# Side-chain swaps in a minibinder against acireductone dioxygenase

The target is acireductone dioxygenase from Aquificota, an enzyme of methionine salvage; the sequence used may be a single domain.

Target sequence: MARLVFRKNGKVIENPEEIKSFLSQYGVVYDVWGVDRLPEDVRKNYDIDEENSKAIIQAYEKELKELKEKMGYITEDIVVLSEKTPNLDGLMAKFKREHHHIDDEVRFVVDGSGIFPVKIEDDIVDIHVEAGELIVVPAGARHWFELDENRKIKCIRVFKTPAGWEAIYNENETATMRD

Starting 94-residue minibinder: NKKEENLRLFAEFMEEMFAALNKFDKLKKEKGAEEARRILEGERKKILEIAKELVKRDPVIARSIFNLFNDPDVAELSPEFVKLRAEFIEKQRQ

Modelled complex:
């Protein structure tokens, strides 16, 4: 299950309804679709593999159709990050830079886990997500991404445009994100 | 095989891009962006060649590298990479 960790005072929220309610105040959507519908060998395949990607997207076509209809999204893809990813450490350093998007950032976690730190007021709230969970970070929200100790995440991403979304990095903020 | 070769190209792209970005950051501060791009012409050319090869051989990997490197630092280093991305996306829309 997801949890919120507030960096300023160490507060933790683990109750799903409390998480959903809190995040909604800042336009962040949290939901659970689950992963039991996926065969384990399909879910745990971290190769860049078009057939695997199509199988996963097909398995969630109902949820994806509803999300597209409600929110105006039109395309999706699969992203995998793991120890198989070339220069994973370089990518993680890059993703730790605080950024925002012109469009919403939509991720459904198929396997693994990750952390989405989001700036909320004068605090940073770490949103820990696991397999089976959907998170939508709204356009303009300042955030970044970190892998946790599992060092892997596999996601469906969803976009409003055929081009996908672009990150806009804030120049002077990445130097303070870890310390 | 072809899949293994494409994965090696992916790894080569990642190494070349991060090396070039690190050098560019340093050179830009010392000499400005235009001179930095000129000094790194060889690196920029190699990155673009690998990206073009991946677009041809494995559009799924090509999409991954375009998504991973969609940011201002890459755009400043290599306007050609941004152009290649735009062309790739346009083809995917059809």
């Amino acid at each position: 299950m997801a949890r919120l960790v507030f960096r300023k005072n160490g507060k933790v929220i683990e109750n799903p309804e409390e998480i959903k309610s809190f995040l909604s105040q800042y336009g962040v959507v949290y939901d659970v679709w689950g992963v039991d519908r996926l065969p384990e060998d399909v879910r745990k395949n971290y190769d860049i593999d078009e057939e695997n990607s199509k199988a996963i997207i097909q398995a969630y076509e109902k949820e994806l159709k509803e999300l597209k209809e409600k929110m105006g999204y039109i395309t999706e893809d699969i992203v995998v990050l793991s120890e198989k990813t070339p220069n994973l450490d370089g990518l993680m350093a890059k993703f730790k830079r605080e950024h925002h998007h012109i469009d919403d950032e939509v991720r459904f976690v198929v396997d693994g886990s990750g952390i989405f730190p989001v700036k909320i007021e004068d605090d940073i709230v770490d949103i820990h997500v696991e397999a089976g969970e959907l998170i939508v970070v709204p356009a303009g929200a300042r955030h970044w991404f970190e892998l946790d100790e599992n060092r892997k995440i596999k996601c469906i991403r969803v976009f409003k445009t055929p081009a996908g979304w672009e990150a806009i990095y804030n120049e002077n903020e990445t130097a303070t994100m870890r310390d | 095989n072809k899949k293994e070769e494409n994965l090696r190209l992916f790894a080569e792209f990642m190494e070349e891009m991060f090396a070039a970005l690190n050098k560019f950051d340093k050179l830009k501060k010392e000499k400005g962006a235009e001179e930095a791009r000129r000094i790194l012409e060889g690196e920029r050319k190699k990155i673009l060649e690998i990206a073009k090869e991946l677009v041809k051989r494995d559009p799924v990997i090509a999409r991954s590298i375009f998504n991973l490197f969609n940011d201002p630092d890459v755009a400043e280093l290599s306007p050609e990479f941004v152009k290649l991305r735009a062309e790739f996306i346009e083809k995917q829309r059809q």

The target's site includes a loop and helix running from Thr85 to Arg97, a patch around Ile48 and Glu50, strand residues such as Ile78 and Arg157, and the stretch from Pro162 to Tyr169. All structures and outcomes here are computed predictions, not laboratory measurements. Each design is compared with the baseline, the best sequence up to that point.

## p.Val60Ala

With p.Val60Ala, predicted binding is greatly improved. In binder helix 3, Val60 touches target Ile48 and Glu50, whereas alanine touches only Glu50. The binder shifts, and its Pro72 meets target Tyr169. The smaller side chain probably lets the helix settle more comfortably. This design becomes the baseline.

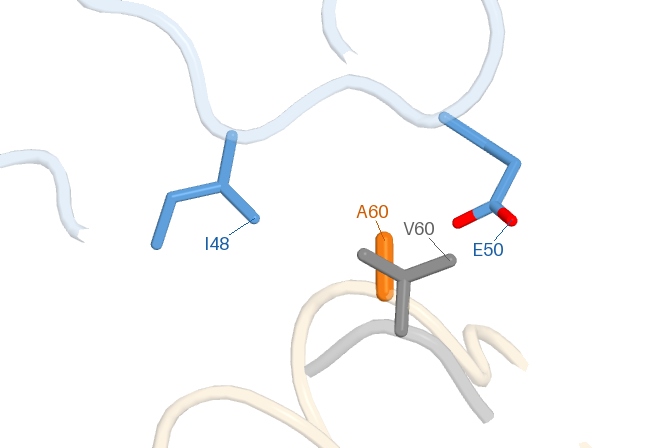
The p.Val60Ala swap, with the old side chain gray, the new one orange, and target Ile48 and Glu50 blue. In every panel, a dashed line is a polar contact in that particular model; the description keeps to bonds found in a majority of the models.

## p.Ala60Ser and p.Asp71Arg

The pair p.Ala60Ser and p.Asp71Arg scores far below the baseline and yields no reliable bound structure. In the baseline, binder Ala60 rests against target Glu50, and binder loop residue Asp71 forms a salt bridge with target Lys94. Arginine may repel that lysine, but its effect cannot be separated from that of serine. Neither swap is kept.

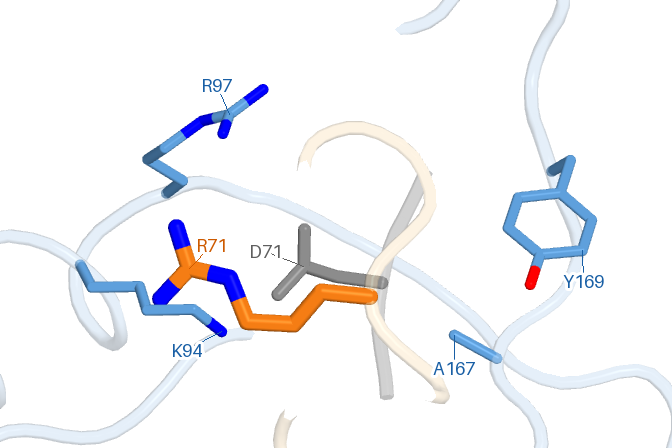
The p.Asp71Arg swap, overlaid on the baseline pose near target Lys94, Arg97 and Tyr169.

## p.Ala60Lys

Predicted binding is sharply reduced by p.Ala60Lys. Lysine lies against target Asp47 and Asp49 instead of Glu50. The binder moves, and its Met14, Ile61 and Leu68 lose contact with target Leu91, Ile48 and Phe95, respectively. Despite the acidic neighbors, a long, positive side chain seems to fit poorly, and Ala60 stays.

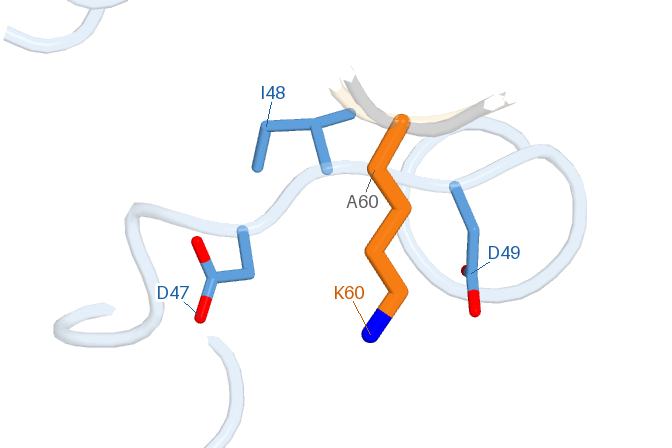
The p.Ala60Lys swap near target Asp47, Ile48 and Asp49, with the old binder overlaid on the new pose.

## p.Met14Gln and p.Arg63Met

Together, p.Met14Gln and p.Arg63Met underperform badly in silico. In binder helix 1, Met14 lies against target Pro86 and Leu91; glutamine keeps the Leu91 contact and hydrogen-bonds to the Pro86 backbone. In helix 3, replacing Arg63 removes a salt bridge to target Glu50, and methionine finds no lasting partner.

As the pose changes, binder Phe69 reaches target Leu91, while binder Ala11 and Phe18 leave target Pro86 and Asn87, respectively. The lost charge pair, the added polarity at a hydrophobic patch, or both could be responsible. Both swaps are dropped.

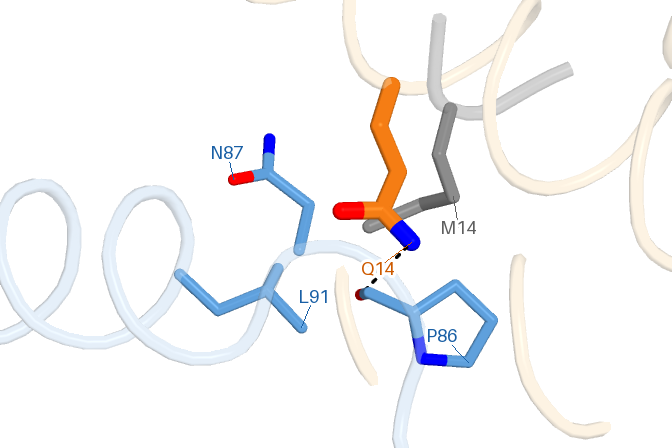
The p.Met14Gln swap beside target Pro86, Asn87 and Leu91.

## p.Ile89Met

Predicted binding is essentially unchanged by p.Ile89Met. Ile89, in binder helix 5, touches target Ala163, while methionine makes no consistent contact. That interaction appears to contribute little, and the baseline stands.

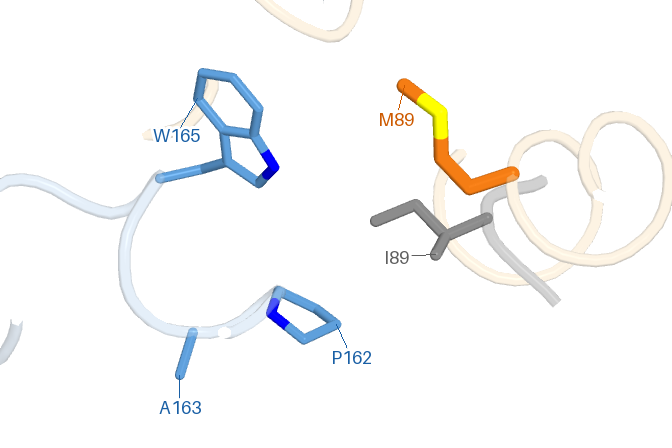
The p.Ile89Met swap with target Pro162, Ala163 and Trp165.

## p.Phe18Ile

The p.Phe18Ile design outperforms the baseline in silico. In binder helix 1, Phe18 covers target Asn87, Gly90, Leu91 and Lys94; isoleucine retains all but Lys94. The binder repositions, bringing its Glu15 to target Asn87 and its Leu21 to target Lys94. Binder Asn67 gains a hydrogen bond to the backbone of target Ile78, although binder Leu68 leaves target Phe95.

A more compact hydrophobic side chain plausibly lets its neighbors approach the target helix. Ile18 is carried forward.

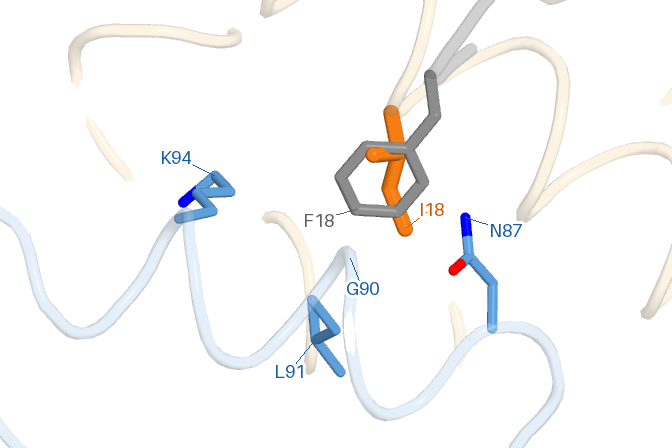
The p.Phe18Ile swap facing target Asn87, Gly90, Leu91 and Lys94.

## p.Glu15Arg and p.Asn67His

Combining p.Glu15Arg with p.Asn67His greatly reduces predicted binding, and the binder cannot be placed with confidence. In the baseline, binder Glu15 touches target Asn87. Binder Asn67, in helix 3, rests on target Asp77 and makes backbone-involving hydrogen bonds with target Ile78 and Arg157. A histidine ring may not fit this arrangement, though the charge reversal at binder position 15 could also matter. Neither swap is retained.

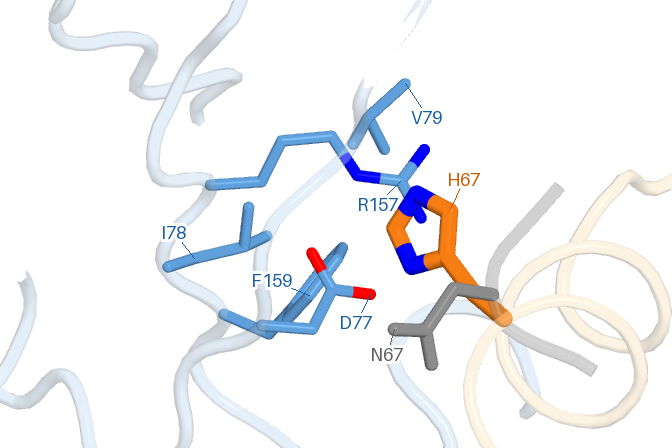
The p.Asn67His swap, superimposed on the baseline pose near target Asp77, Ile78 and Arg157.

## p.Ile18Tyr

The p.Ile18Tyr design scores far below the baseline. Binder Ile18 fits against target Asn87, Gly90 and Leu91, but tyrosine gives no dependable pose. Since phenylalanine also trails isoleucine, aromatic bulk seems unwelcome here, and burying a hydroxyl may add a further cost. Ile18 remains.

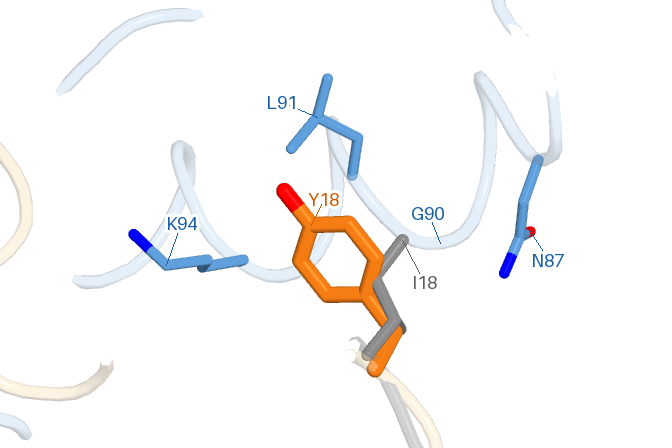
The p.Ile18Tyr swap, placed on the baseline pose beside target Asn87, Gly90, Leu91 and Lys94.

## p.Asp73Lys

With p.Asp73Lys, predicted binding is strongly reduced, and no convincing complex emerges. Asp73, in binder helix 4, only grazes target Arg97. Lysine would bring positive charge toward that arginine and target Lys94, so repulsion is a reasonable explanation. The swap is discarded.

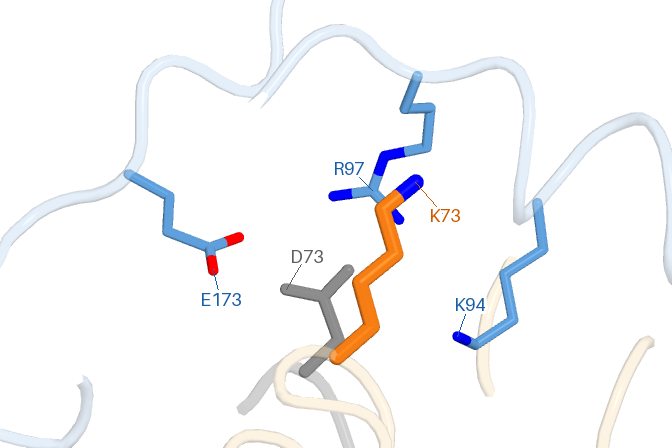
The p.Asp73Lys swap, overlaid on the baseline pose with target Lys94, Arg97 and Glu173.

## p.Asp73Tyr

The p.Asp73Tyr design scores about level with the baseline. Like aspartate, tyrosine just brushes target Arg97, while binder Ala75 loses contact with target Tyr169. Binder position 73 thus appears to tolerate bulk and the loss of negative charge, which points to positive charge as the trouble with lysine. The baseline keeps Asp73.

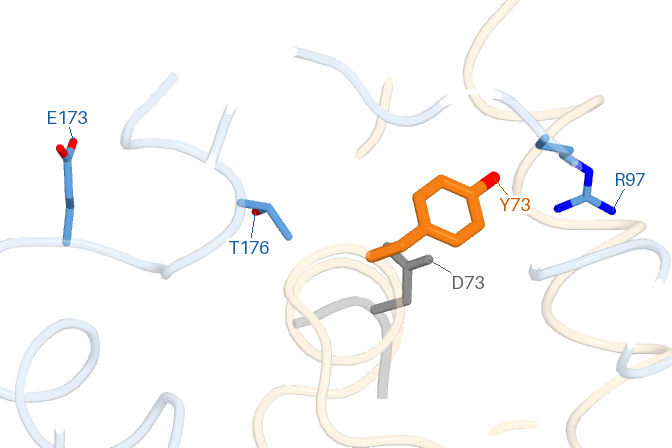
The p.Asp73Tyr swap near target Arg97, Glu173 and Thr176.

## p.Glu15Asp and p.Leu21Trp

Predicted binding is improved by p.Glu15Asp with p.Leu21Trp, both in binder helix 1. Where glutamate simply touches target Asn87, the shorter aspartate forms a hydrogen bond. Tryptophan replaces leucine against target Lys94, perhaps offering its aliphatic chain a broader surface.

That lysine also gains a hydrogen bond from binder Asn22 and a salt bridge with binder Asp25, while giving up its bridge to binder Asp71. Binder Pro72 and Ala75 lose contact with target Trp165 and Tyr169, respectively. Neither swap can be credited alone, and both enter the baseline.

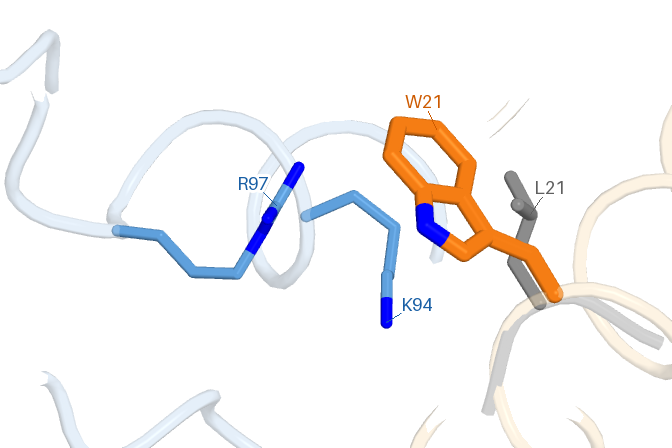
The p.Leu21Trp swap beside target Lys94 and Arg97.

## p.Trp21Lys and p.Ala60Lys

The design carrying p.Trp21Lys and p.Ala60Lys underperforms by a wide margin in silico, with no trustworthy placement. In the baseline, binder Trp21 and Ala60 touch target Lys94 and Glu50, respectively. Lys60 is already damaging alone in an earlier design, and Lys21 may add repulsion from target Lys94. Both are set aside.

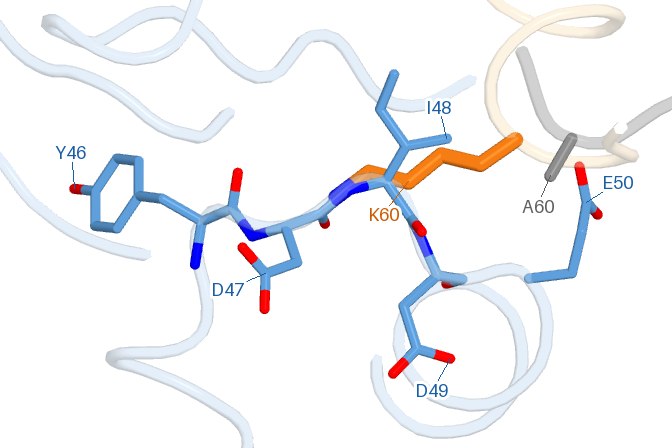
The p.Ala60Lys swap, superimposed on the baseline pose beside target residues Tyr46 through Glu50.

## p.Asn22Asp

The p.Asn22Asp swap leaves predicted binding about the same. This binder helix 1 position exchanges a hydrogen bond to target Lys94 for a salt bridge. With binder Asp25 already paired to that lysine, another acid may add little. Asn22 is retained.

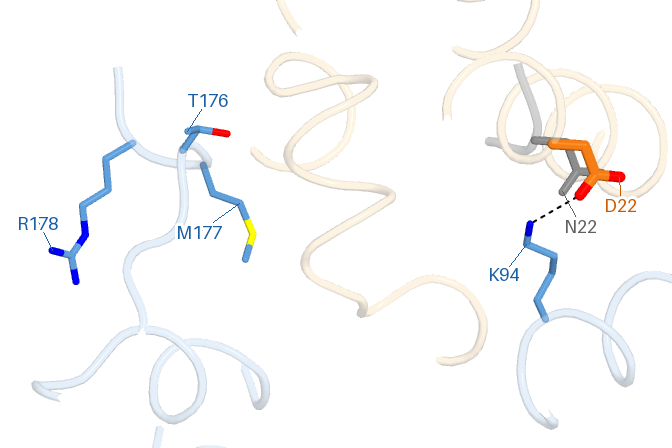
The p.Asn22Asp swap with target Lys94, Thr176, Met177 and Arg178.

## p.Arg85Phe

In silico, p.Arg85Phe performs much like the baseline. Arg85, in binder helix 5, touches target Ala163 and hydrogen-bonds to its backbone; phenylalanine instead lies across target Ala163 and Gly164. The pose adjusts, and binder Asn67 loses its hydrogen bond to target Ile78. New packing may offset the lost polar contacts. The swap is not adopted.

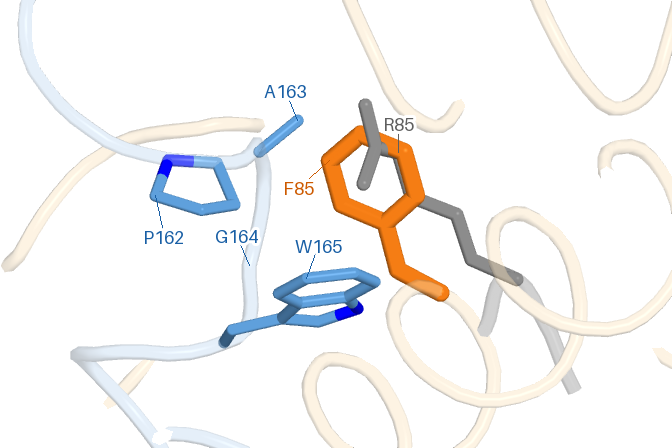
The p.Arg85Phe swap beside target residues Pro162 through Trp165.

## p.Asp25Gln and p.Lys29His

With p.Asp25Gln and p.Lys29His, predicted binding is effectively unchanged. In binder helix 1, Gln25 gives up the salt bridge to target Lys94 and only skims target Arg97, while position 29 has no stable contact before or after. The binder shifts, and target Lys94 loses binder Asn22 but gains packing from Phe69 and a salt bridge with Asp71. These alternative binder partners may compensate. The baseline holds.

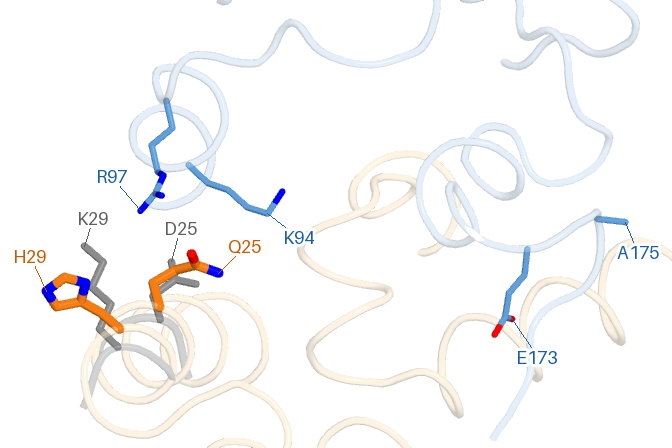
The p.Asp25Gln and p.Lys29His swaps near target Lys94, Arg97, Glu173 and Ala175.

## The resulting design

The best design combines p.Glu15Asp, p.Phe18Ile, p.Leu21Trp and p.Val60Ala. It scores far above the starting design, and its interface is predicted with confidence.

Final sequence: NKKEENLRLFAEFMDEMIAAWNKFDKLKKEKGAEEARRILEGERKKILEIAKELVKRDPAIARSIFNLFNDPDVAELSPEFVKLRAEFIEKQRQ

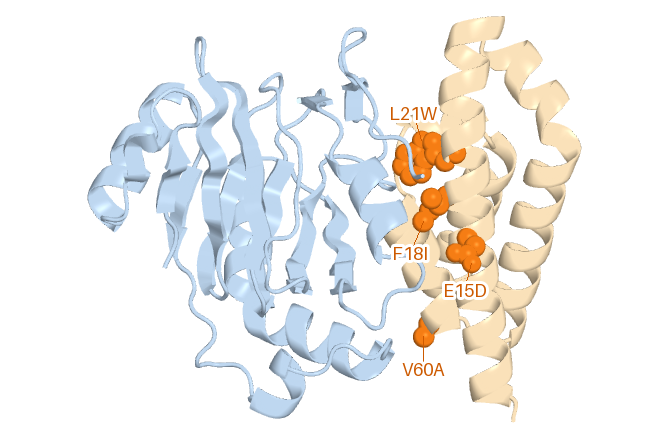
The final complex, with the target pale blue, the binder pale orange, and side chains that differ from the start as orange spheres.

## What this target wants from a binder

Binder helices 1 and 3 carry much of the modelled interface. The predictions most clearly favor a small side chain, alanine, at binder position 60 beside target Glu50, and a compact hydrophobic one, isoleucine, at position 18 against target Gly90 and Leu91. They also favor binder Asp15 and Trp21 as a pair, facing target Asn87 and Lys94. Keeping binder Met14 for packing, Arg63 for charge pairing, and Asn67 and Asp71 for hydrogen bonding looks prudent, though the evidence comes only from paired swaps.

Binder positions 22, 25, 29, 85 and 89 tolerate the substitutions tried. The predictions disfavor valine or lysine at position 60, phenylalanine or tyrosine at position 18, and positive charge at position 73, near target Arg97.